Side-chain changes in a nanobody designed against a PC4 domain protein

The target was the transcriptional coactivator p15 (PC4) C-terminal domain-containing protein from Pteriomorphia.

Target sequence: MENARCNIELNNNRFVQAKEWKDQIRIDVREWELKDGKLIPTRKGISLSLNRWKLLTNSFDKLDQALAEQKDHSSHLGENVYSSVQARANCVNIRQYWLPPNETEVVPTRKGITLRPGEYAKLKDVV

Starting nanobody, numbered sequentially along the chain: DVQLQASGGGSVQAGGSLRLSCVASQNIFDGGLMGWYRQVPGSQRERVALIFESIIRYAGSVEGRFTISRDNAKNSIYLQMNNLKPEDSAVYYCRAWFFSDYWGQGTQVTVSS

Folding the sequences together gives this model.
């Protein structure tokens, strides 16, 4: 956390951080765990280029509509990264997908985060 | 090494229901990608259902009739199959991706008209 240019709490030890890496700004959305009084990052998260971040923010209106209407939705953010709503679970998902051998459709990977509506609302306020 | 044990198959008349279970020998279902596949002799295995955390997907031919679920405490996934049709007859396999690709041994489902 100490090297973040911007660090915003979304609730439940989930944070949005703007970090510089190899002279580029990355937006990291990630779950952290409290261990012995110290927050440590977990593998549940995703690091977005500014371009991917821009595409995510452009999808907010559709994600909002999907939550309100209780309908599934998915927006492609490039490079097999998607923002989506699983209406059944009442959540927003930001996640990388991949195409397994002998499959015709991409499937989710562990590189991602599932946000509750309150956490998603706070993510939108970061803009 | 991970073992997947599928069970719950059997014979049922069209319109009936069955519930399949798949138990893993260790906890690979938390954060893992799992699914149910089926195969009729002479055909390729077909994905029936997929589950990853909140994300669930079904083949179009079973949507509305089949429900996949998981119980992390029991290291298990399930497939509830309702309104079964003769074309659902197949060997059903559970599958898990967790660093490697694991398959169960399969369980036979037979639906008579």
């Amino acid at each position: 956390m100490e090297n973040a240019r911007c660090n915003i709490e979304l609730n439940n030890n989930r944070f949005v951080q703007a970090k510089e890496w190899k002279d580029q700004i990355r937006i990291d959305v990630r779950e952290w765990e409290l261990k012995d009084g110290k927050l440590i990052p977990t593998r549940k998260g995703i690091s977005l280029s500014l371009n991917r971040w821009k595409l995510l923010t452009n999808s907010f209106d559709k994600l909002d509509q999907a939550l309100a209407e209780q309908k599934d939705h998915s927006s492609h953010l490039g490079e097999n990264v998607y923002s989506s709503v699983q209406a059944r679970a009442n959540c927003v998902n930001i996640r990388q997908y991949w195409l397994p051998p002998n499959e015709t459709e991409v499937v989710p990977t562990r590189k991602g985060i599932t946000l509750r509506p309150g956490e998603y609302a706070k993510l939108k306020d970061v803009v | 090494d991970v073992q997947l044990q599928a069970s719950g198959g059997g014979s049922v008349q069209a319109g009936g229901s069955l519930r399949l279970s798949c138990v893993a020998s260790q906890n690979i279902f938390d954060g893992g990608l799992m699914g149910w596949y089926r195969q009729v002799p002479g055909s390729q295995r077909e994905r029936v259902a997929l589950i990853f955390e909140s994300i669930i997907r079904y083949a179009g031919s079973v949507e509305g009739r089949f429900t996949i679920s998981r119980d992390n405490a029991k290291n298990s996934i399930y497939l509830q199959m309702n309104n079964l049709k003769p074309e659902d007859s197949a060997v059903y396999y559970c599958r898990a991706w967790f660093f490697s690709d694991y398959w169960g041994q399969g369980t036979q489902v037979t639906v008579s008209s």

All structures and outcomes here were computed, each outcome from a predicted interface score, and none was confirmed by experiment.

The first trial combined Leu50Ile and Ser54Gly in CDR2 with Arg95Tyr in CDR3, and was far inferior by the score to the starting design, which remained the reference. Leu50 had packed on target Val107, Ser54 had hydrogen-bonded to target Gln86, and the nanobody's Arg95 had formed a salt bridge with target Glu103. The variant could not be placed reliably. Glycine lacks the hydroxyl and tyrosine the charge that those polar contacts needed, but no single mutation could be blamed.

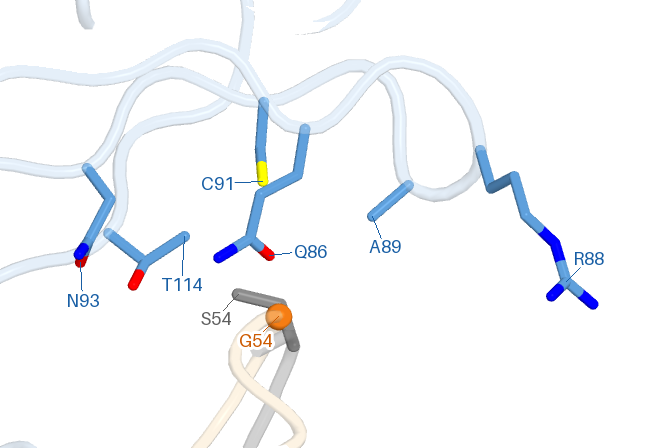
Ser54Gly near target Gln86, Ala89 and Cys91, with the old side chain in gray, the new in orange and target residues in blue. Dashes in these pictures mark polar contacts in a single prediction; the text counts only contacts that most of the models share.

The second trial, Phe98Tyr in CDR3, was superior by the score and became the reference. Both rings only grazed target Arg110, so the contacts did not explain the gain. A hydroxyl may simply suit a position at the edge of the interface.

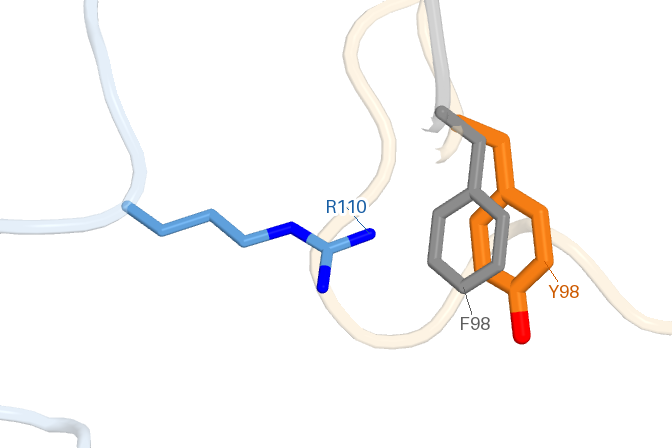
Phe98Tyr beside target Arg110.

In the third trial, Phe52Val in CDR2 scored far below the reference. The phenyl ring had lain against target Arg95, on a strand, and the loop residues Pro108, Thr109 and Arg110. With valine, no dependable binding mode emerged. Its short, branched side chain probably could not span that surface.

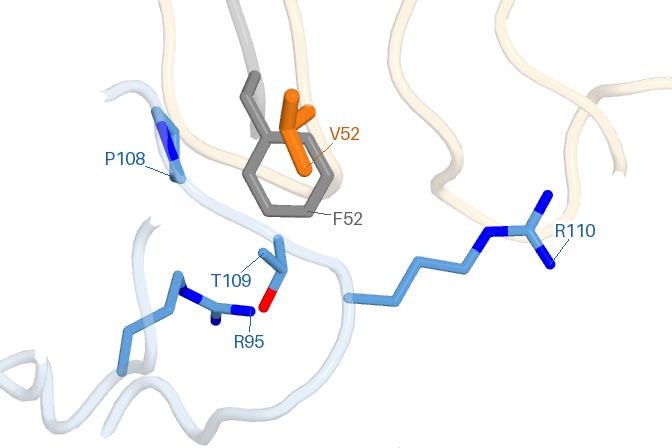
Phe52Val among target Arg95, Pro108, Thr109 and Arg110.

The fourth trial introduced Trp97Pro in CDR3 and was also far inferior. The nanobody's tryptophan had packed on target Trp98, whereas the variant's position was uncertain. Proline removes a broad aromatic surface and constrains the backbone, and either change could have disturbed the loop.

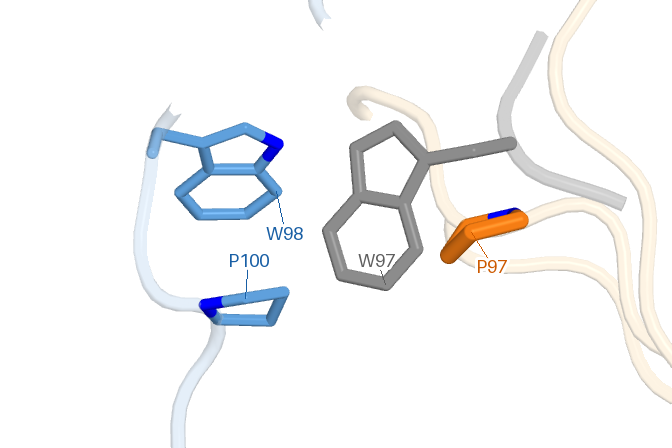
Trp97Pro near target Trp98 and Pro100, with the variant laid onto the earlier pose.

The fifth trial joined Gly31Leu in CDR1 to Phe52Asn and Arg57Lys in CDR2, and the score fell far short of the reference. The backbone of Gly31 had hydrogen-bonded to target Arg110, and Arg57 to the backbone of target Val106. No convincing complex was predicted. Replacing the Phe52 ring with a small amide was a plausible cause, given the valine result, though the other mutations may have contributed.

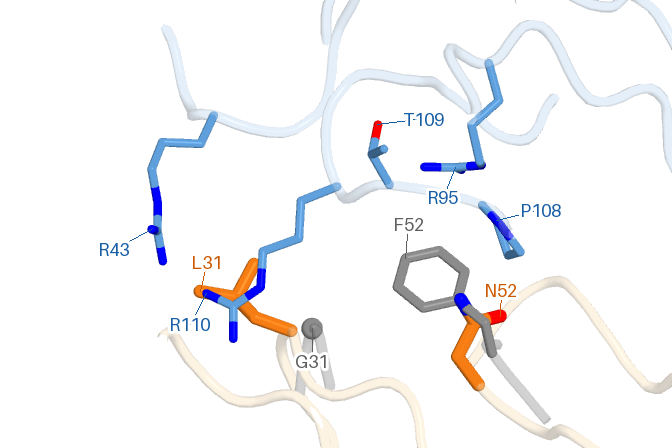
Gly31Leu and Phe52Asn near target Arg43, Arg95, Pro108 and Arg110, superimposed on the earlier pose.

Ile55Phe, the CDR2 mutation of the sixth trial, was inferior by a wide margin. Isoleucine had packed against target Gln86 and Pro108, bridging a strand and a loop, and the variant found no reliable orientation. Phenylalanine is also hydrophobic, so the site seemed to demand a particular size or shape.

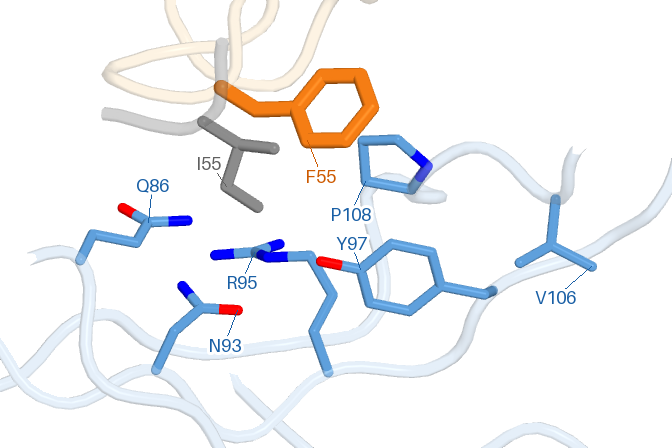
Ile55Phe near target Gln86, Asn93, Arg95 and Pro108.

The seventh trial combined Ser54Thr, Arg57Asn and Phe99Tyr; it was superior by the score, and all three were carried into the new reference. Thr54 kept the hydrogen bond and packing with target Gln86 and also reached Ala89 and Cys91, small residues well suited to its extra methyl group. In CDR3, Phe99 had only brushed target Arg43 and Arg110, whereas Tyr99 packed on Arg110 and hydrogen-bonded to it. Asn57 gave up the bond to the target Val106 backbone and made no lasting contact. Elsewhere, framework Arg47 gained packing on target Glu105, and Trp97 lost contact with target Trp98. The gain could be assigned only to the set.

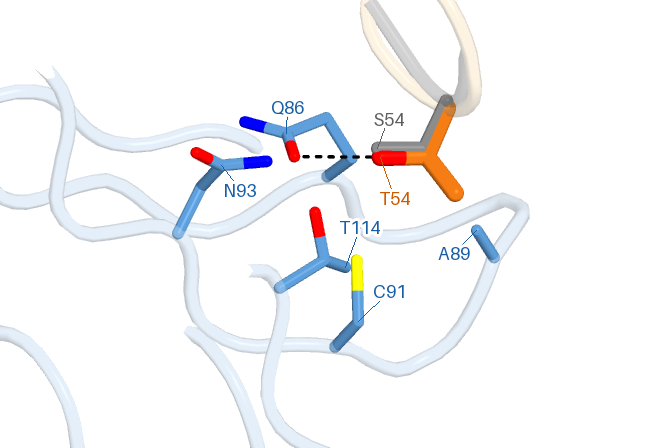
Ser54Thr beside target Gln86, Ala89 and Cys91.

In the eighth trial, Phe52Tyr proved far inferior to this reference. Tyrosine still packed on target Arg95 and Pro108 but no longer on Thr109. The loss was large for so small a change in contacts, suggesting that the hydroxyl lacked either room or a polar partner.

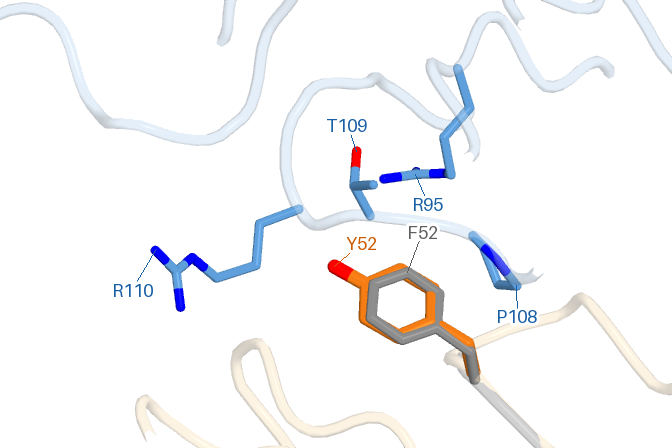
Phe52Tyr among target Arg95, Pro108, Thr109 and Arg110.

The ninth trial brought together Asp30Gly, Phe52Asn and Ile55Ser, and scored much lower than the reference. Asp30 in CDR1 had formed a salt bridge with target Lys44, Phe52 had covered target Arg95, Pro108 and Thr109, and Ile55 had packed on target Gln86, Asn93 and Pro108. The variant lacked a credible placement. It had shed a charge and both of these hydrophobic side chains on Pro108, although their separate costs were unknown.

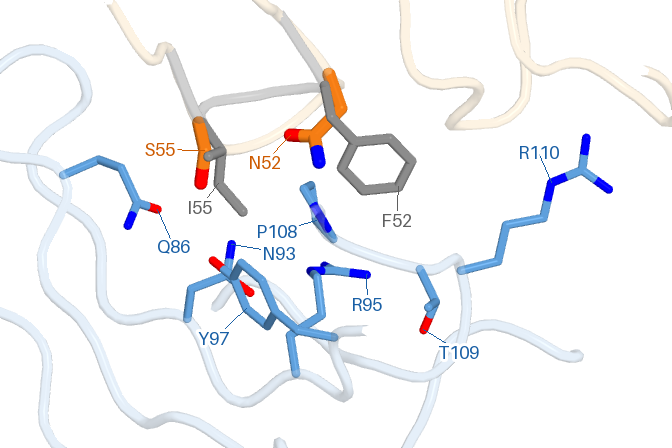
Phe52Asn and Ile55Ser around target Gln86, Arg95 and Pro108, overlaid on the earlier pose.

The tenth trial, comprising Thr54Ile, Arg95Gln and Tyr98Arg, was likewise far inferior. Isoleucine could not reproduce the Thr54 hydrogen bond to target Gln86, and neutral glutamine could not replace the salt bridge to target Glu103. Tyr98 had made no persistent contact, but arginine there may have added positive charge near target Arg110. The complex was too uncertain to distinguish these explanations.

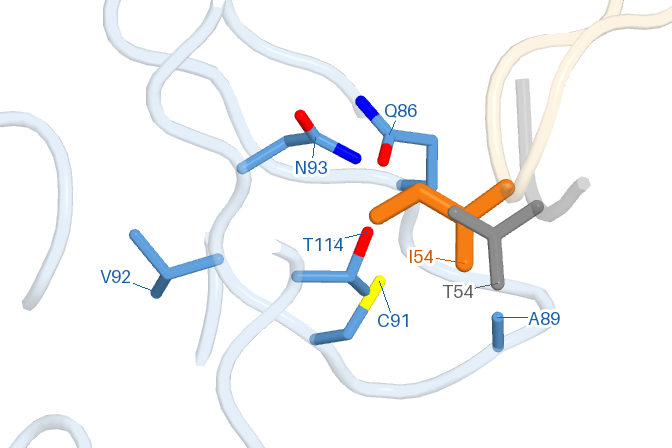
Thr54Ile near target Gln86, Ala89 and Cys91, with the variant placed on the earlier pose.

Leu50Val, in the eleventh trial, was inferior by the score. Leucine had packed on target Val107, which the shorter valine hardly reached. Trp97 regained contact with target Trp98, but this apparently did not compensate. Position 50 seemed to need enough length to meet its nonpolar partner.

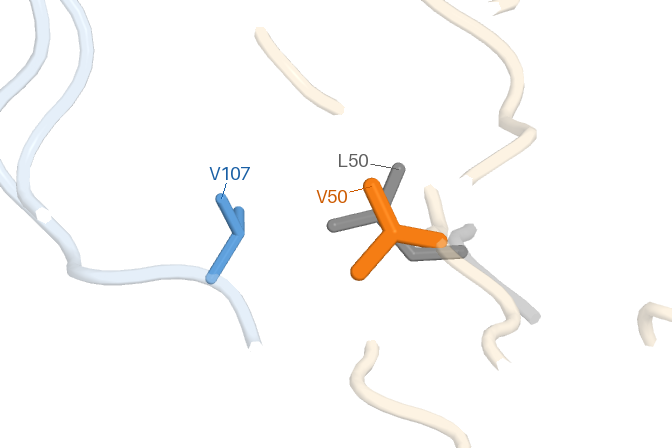
Leu50Val opposite target Val107.

The twelfth trial combined Leu33Val in CDR1 with Ile55Pro and Arg95Leu, and came out far below the reference. Leu33 had rested on target Val107 and Pro108, Ile55 on target Gln86, Asn93 and Pro108, and the nanobody's Arg95 had paired with target Glu103. No trustworthy arrangement was obtained. Shortened side chains, a constrained CDR2 backbone and the missing charge were all possible causes.

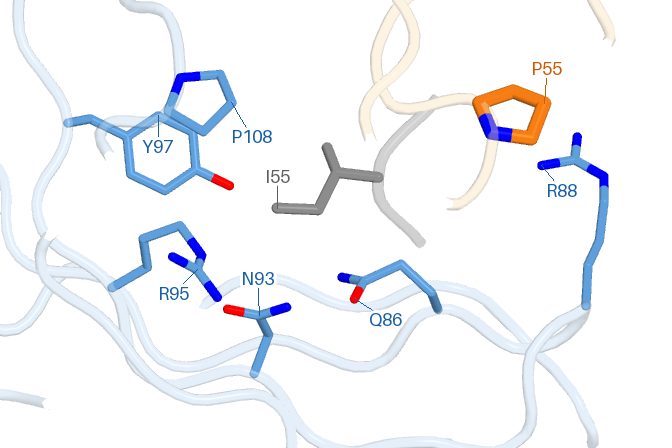
Ile55Pro near target Gln86, Asn93 and Pro108, shown on the earlier pose.

The thirteenth trial changed CDR2 through Leu50Tyr, Phe52Leu and Thr54Pro; it was about level by the score, and the reference was kept. Tyr50 extended its packing from target Val107 to Pro108, while Leu52 held target Pro108 and Thr109 but lost Arg95. Pro54 gave up the hydrogen bond to target Gln86, yet kept the packing on Gln86, Ala89 and Cys91, added Thr114, and made a backbone hydrogen bond to Arg88 in the target's short helix.

The effects spread beyond the mutated sites. Trp97 exchanged target Pro100 for Trp98 and Tyr99 gained a hydrogen bond to target Arg43, while Arg47 lost its packing on target Glu105 and Glu53 its salt bridge with target Arg95. Gains and losses appeared to cancel. Neither the ring at position 52 nor the hydroxyl at 54 was therefore indispensable, at least in this combination.

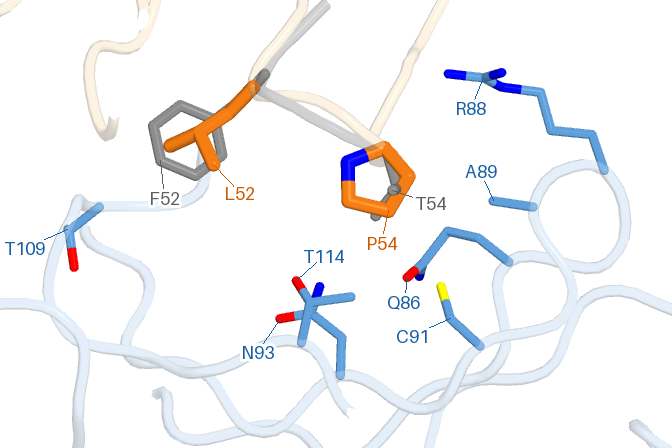
Thr54Pro and Phe52Leu with target Gln86, Arg88, Thr109 and Thr114.

In the fourteenth trial, Leu33Met gave an inferior score. Leucine had packed on target Val107 and Pro108, whereas methionine held no consistent contact, and Trp97 also lost target Pro100. A flexible, unbranched chain seemed to fit this nonpolar patch less well than compact leucine.

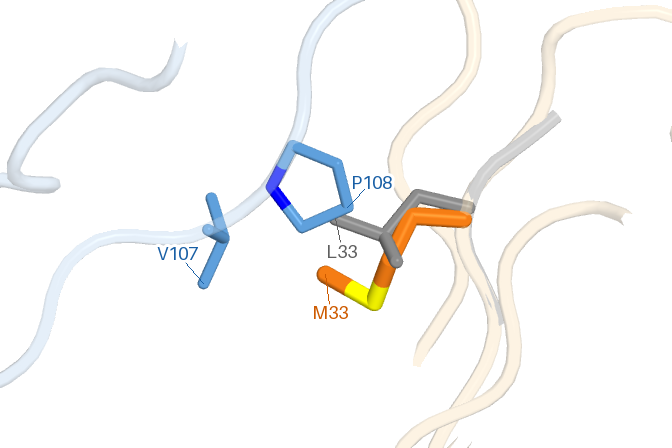
Leu33Met opposite target Val107 and Pro108.

The fifteenth trial, Tyr99Gln, was roughly equivalent by the score and was not adopted. Glutamine lost both the hydrogen bond and the packing with target Arg110 and formed no stable replacement. Those contacts thus appeared to contribute little, which cautioned against crediting them with the gain in the seventh trial.

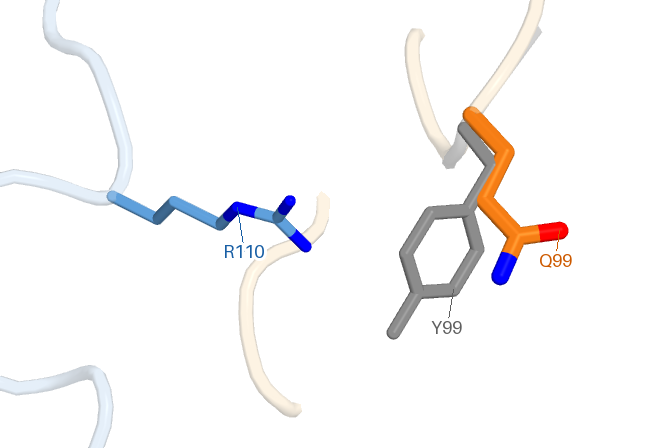
Tyr99Gln beside target Arg110.

With Ile55Gln, the sixteenth trial was far inferior to the reference. Isoleucine had packed on target Gln86, Asn93 and Pro108, and the variant could not be positioned with confidence. Although two of those neighbors are amides, a further amide did not suit the site. Together with the phenylalanine result, this suggested a need for compact aliphatic packing.

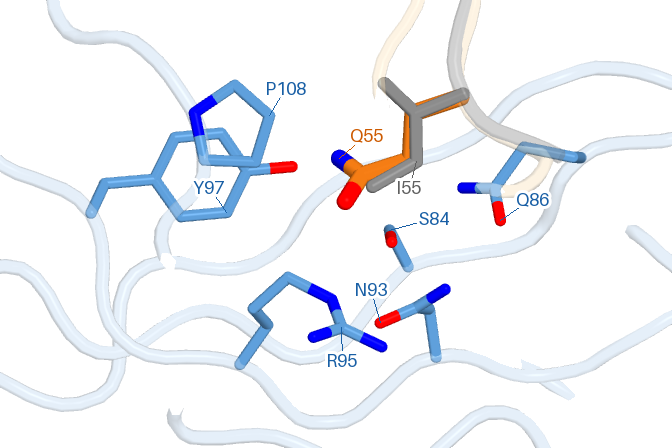
Ile55Gln near target Gln86, Asn93 and Pro108, superimposed on the earlier pose.

The seventeenth trial, Leu33Trp, scored much lower than the reference. Tryptophan retained target Val107 but lost Pro108, and Trp97 again lost target Pro100. The indole was probably too bulky to sit as leucine had. Both single mutations at position 33 thus indicated that hydrophobicity alone was insufficient.

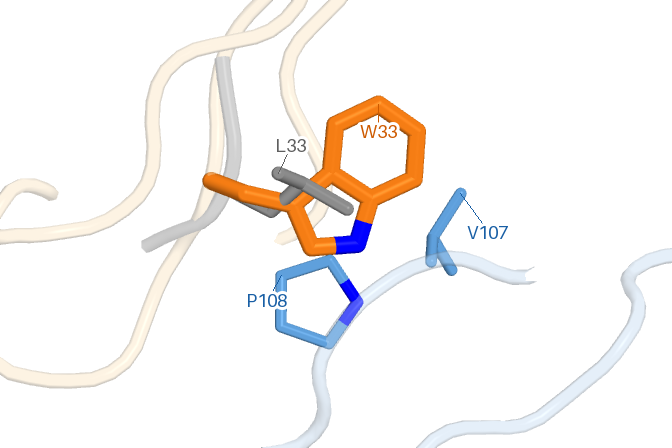
Leu33Trp opposite target Val107 and Pro108.

The best design overall was that of the seventh trial, carrying Ser54Thr, Arg57Asn, Phe98Tyr and Phe99Tyr. It was far superior to the starting nanobody by the score, and its interface was predicted with confidence.

Final sequence: DVQLQASGGGSVQAGGSLRLSCVASQNIFDGGLMGWYRQVPGSQRERVALIFETIINYAGSVEGRFTISRDNAKNSIYLQMNNLKPEDSAVYYCRAWYYSDYWGQGTQVTVSS

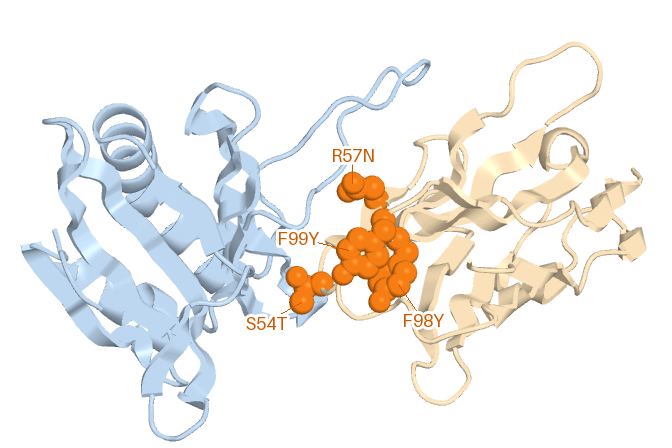
The final complex, with the target in pale blue, the nanobody in pale orange and side chains that differ from the start as orange spheres.

For this target, the predictions favored a closely fitted hydrophobic group around its Val107 and Pro108. That meant leucine at nanobody position 33, a side chain with at least leucine's reach at 50, phenylalanine at 52 and isoleucine at 55. Leucine at 52 was tolerated in company with Tyr50 and Pro54. Position 54 accepted a compact residue covering target Gln86, Ala89 and Cys91, with threonine also supplying a hydrogen bond. Trp97 added aromatic packing on the target loop bearing Trp98 and Pro100.

Around this group, the favored design matched the target's charges. Its Arg47 paired with target Glu103 and Glu105, its Arg95 and Tyr37 with Glu103, its Asp30 with Lys44, and its Glu53 with target Arg95. None of these was changed alone, although every variant lacking the nanobody's Arg95 scored far lower. At the margin, tyrosine was preferred to phenylalanine at 98, while 99 accepted tyrosine or glutamine. The predictions argued against methionine or tryptophan at 33, valine at 50, valine or tyrosine at 52, phenylalanine or glutamine at 55, and proline at 97.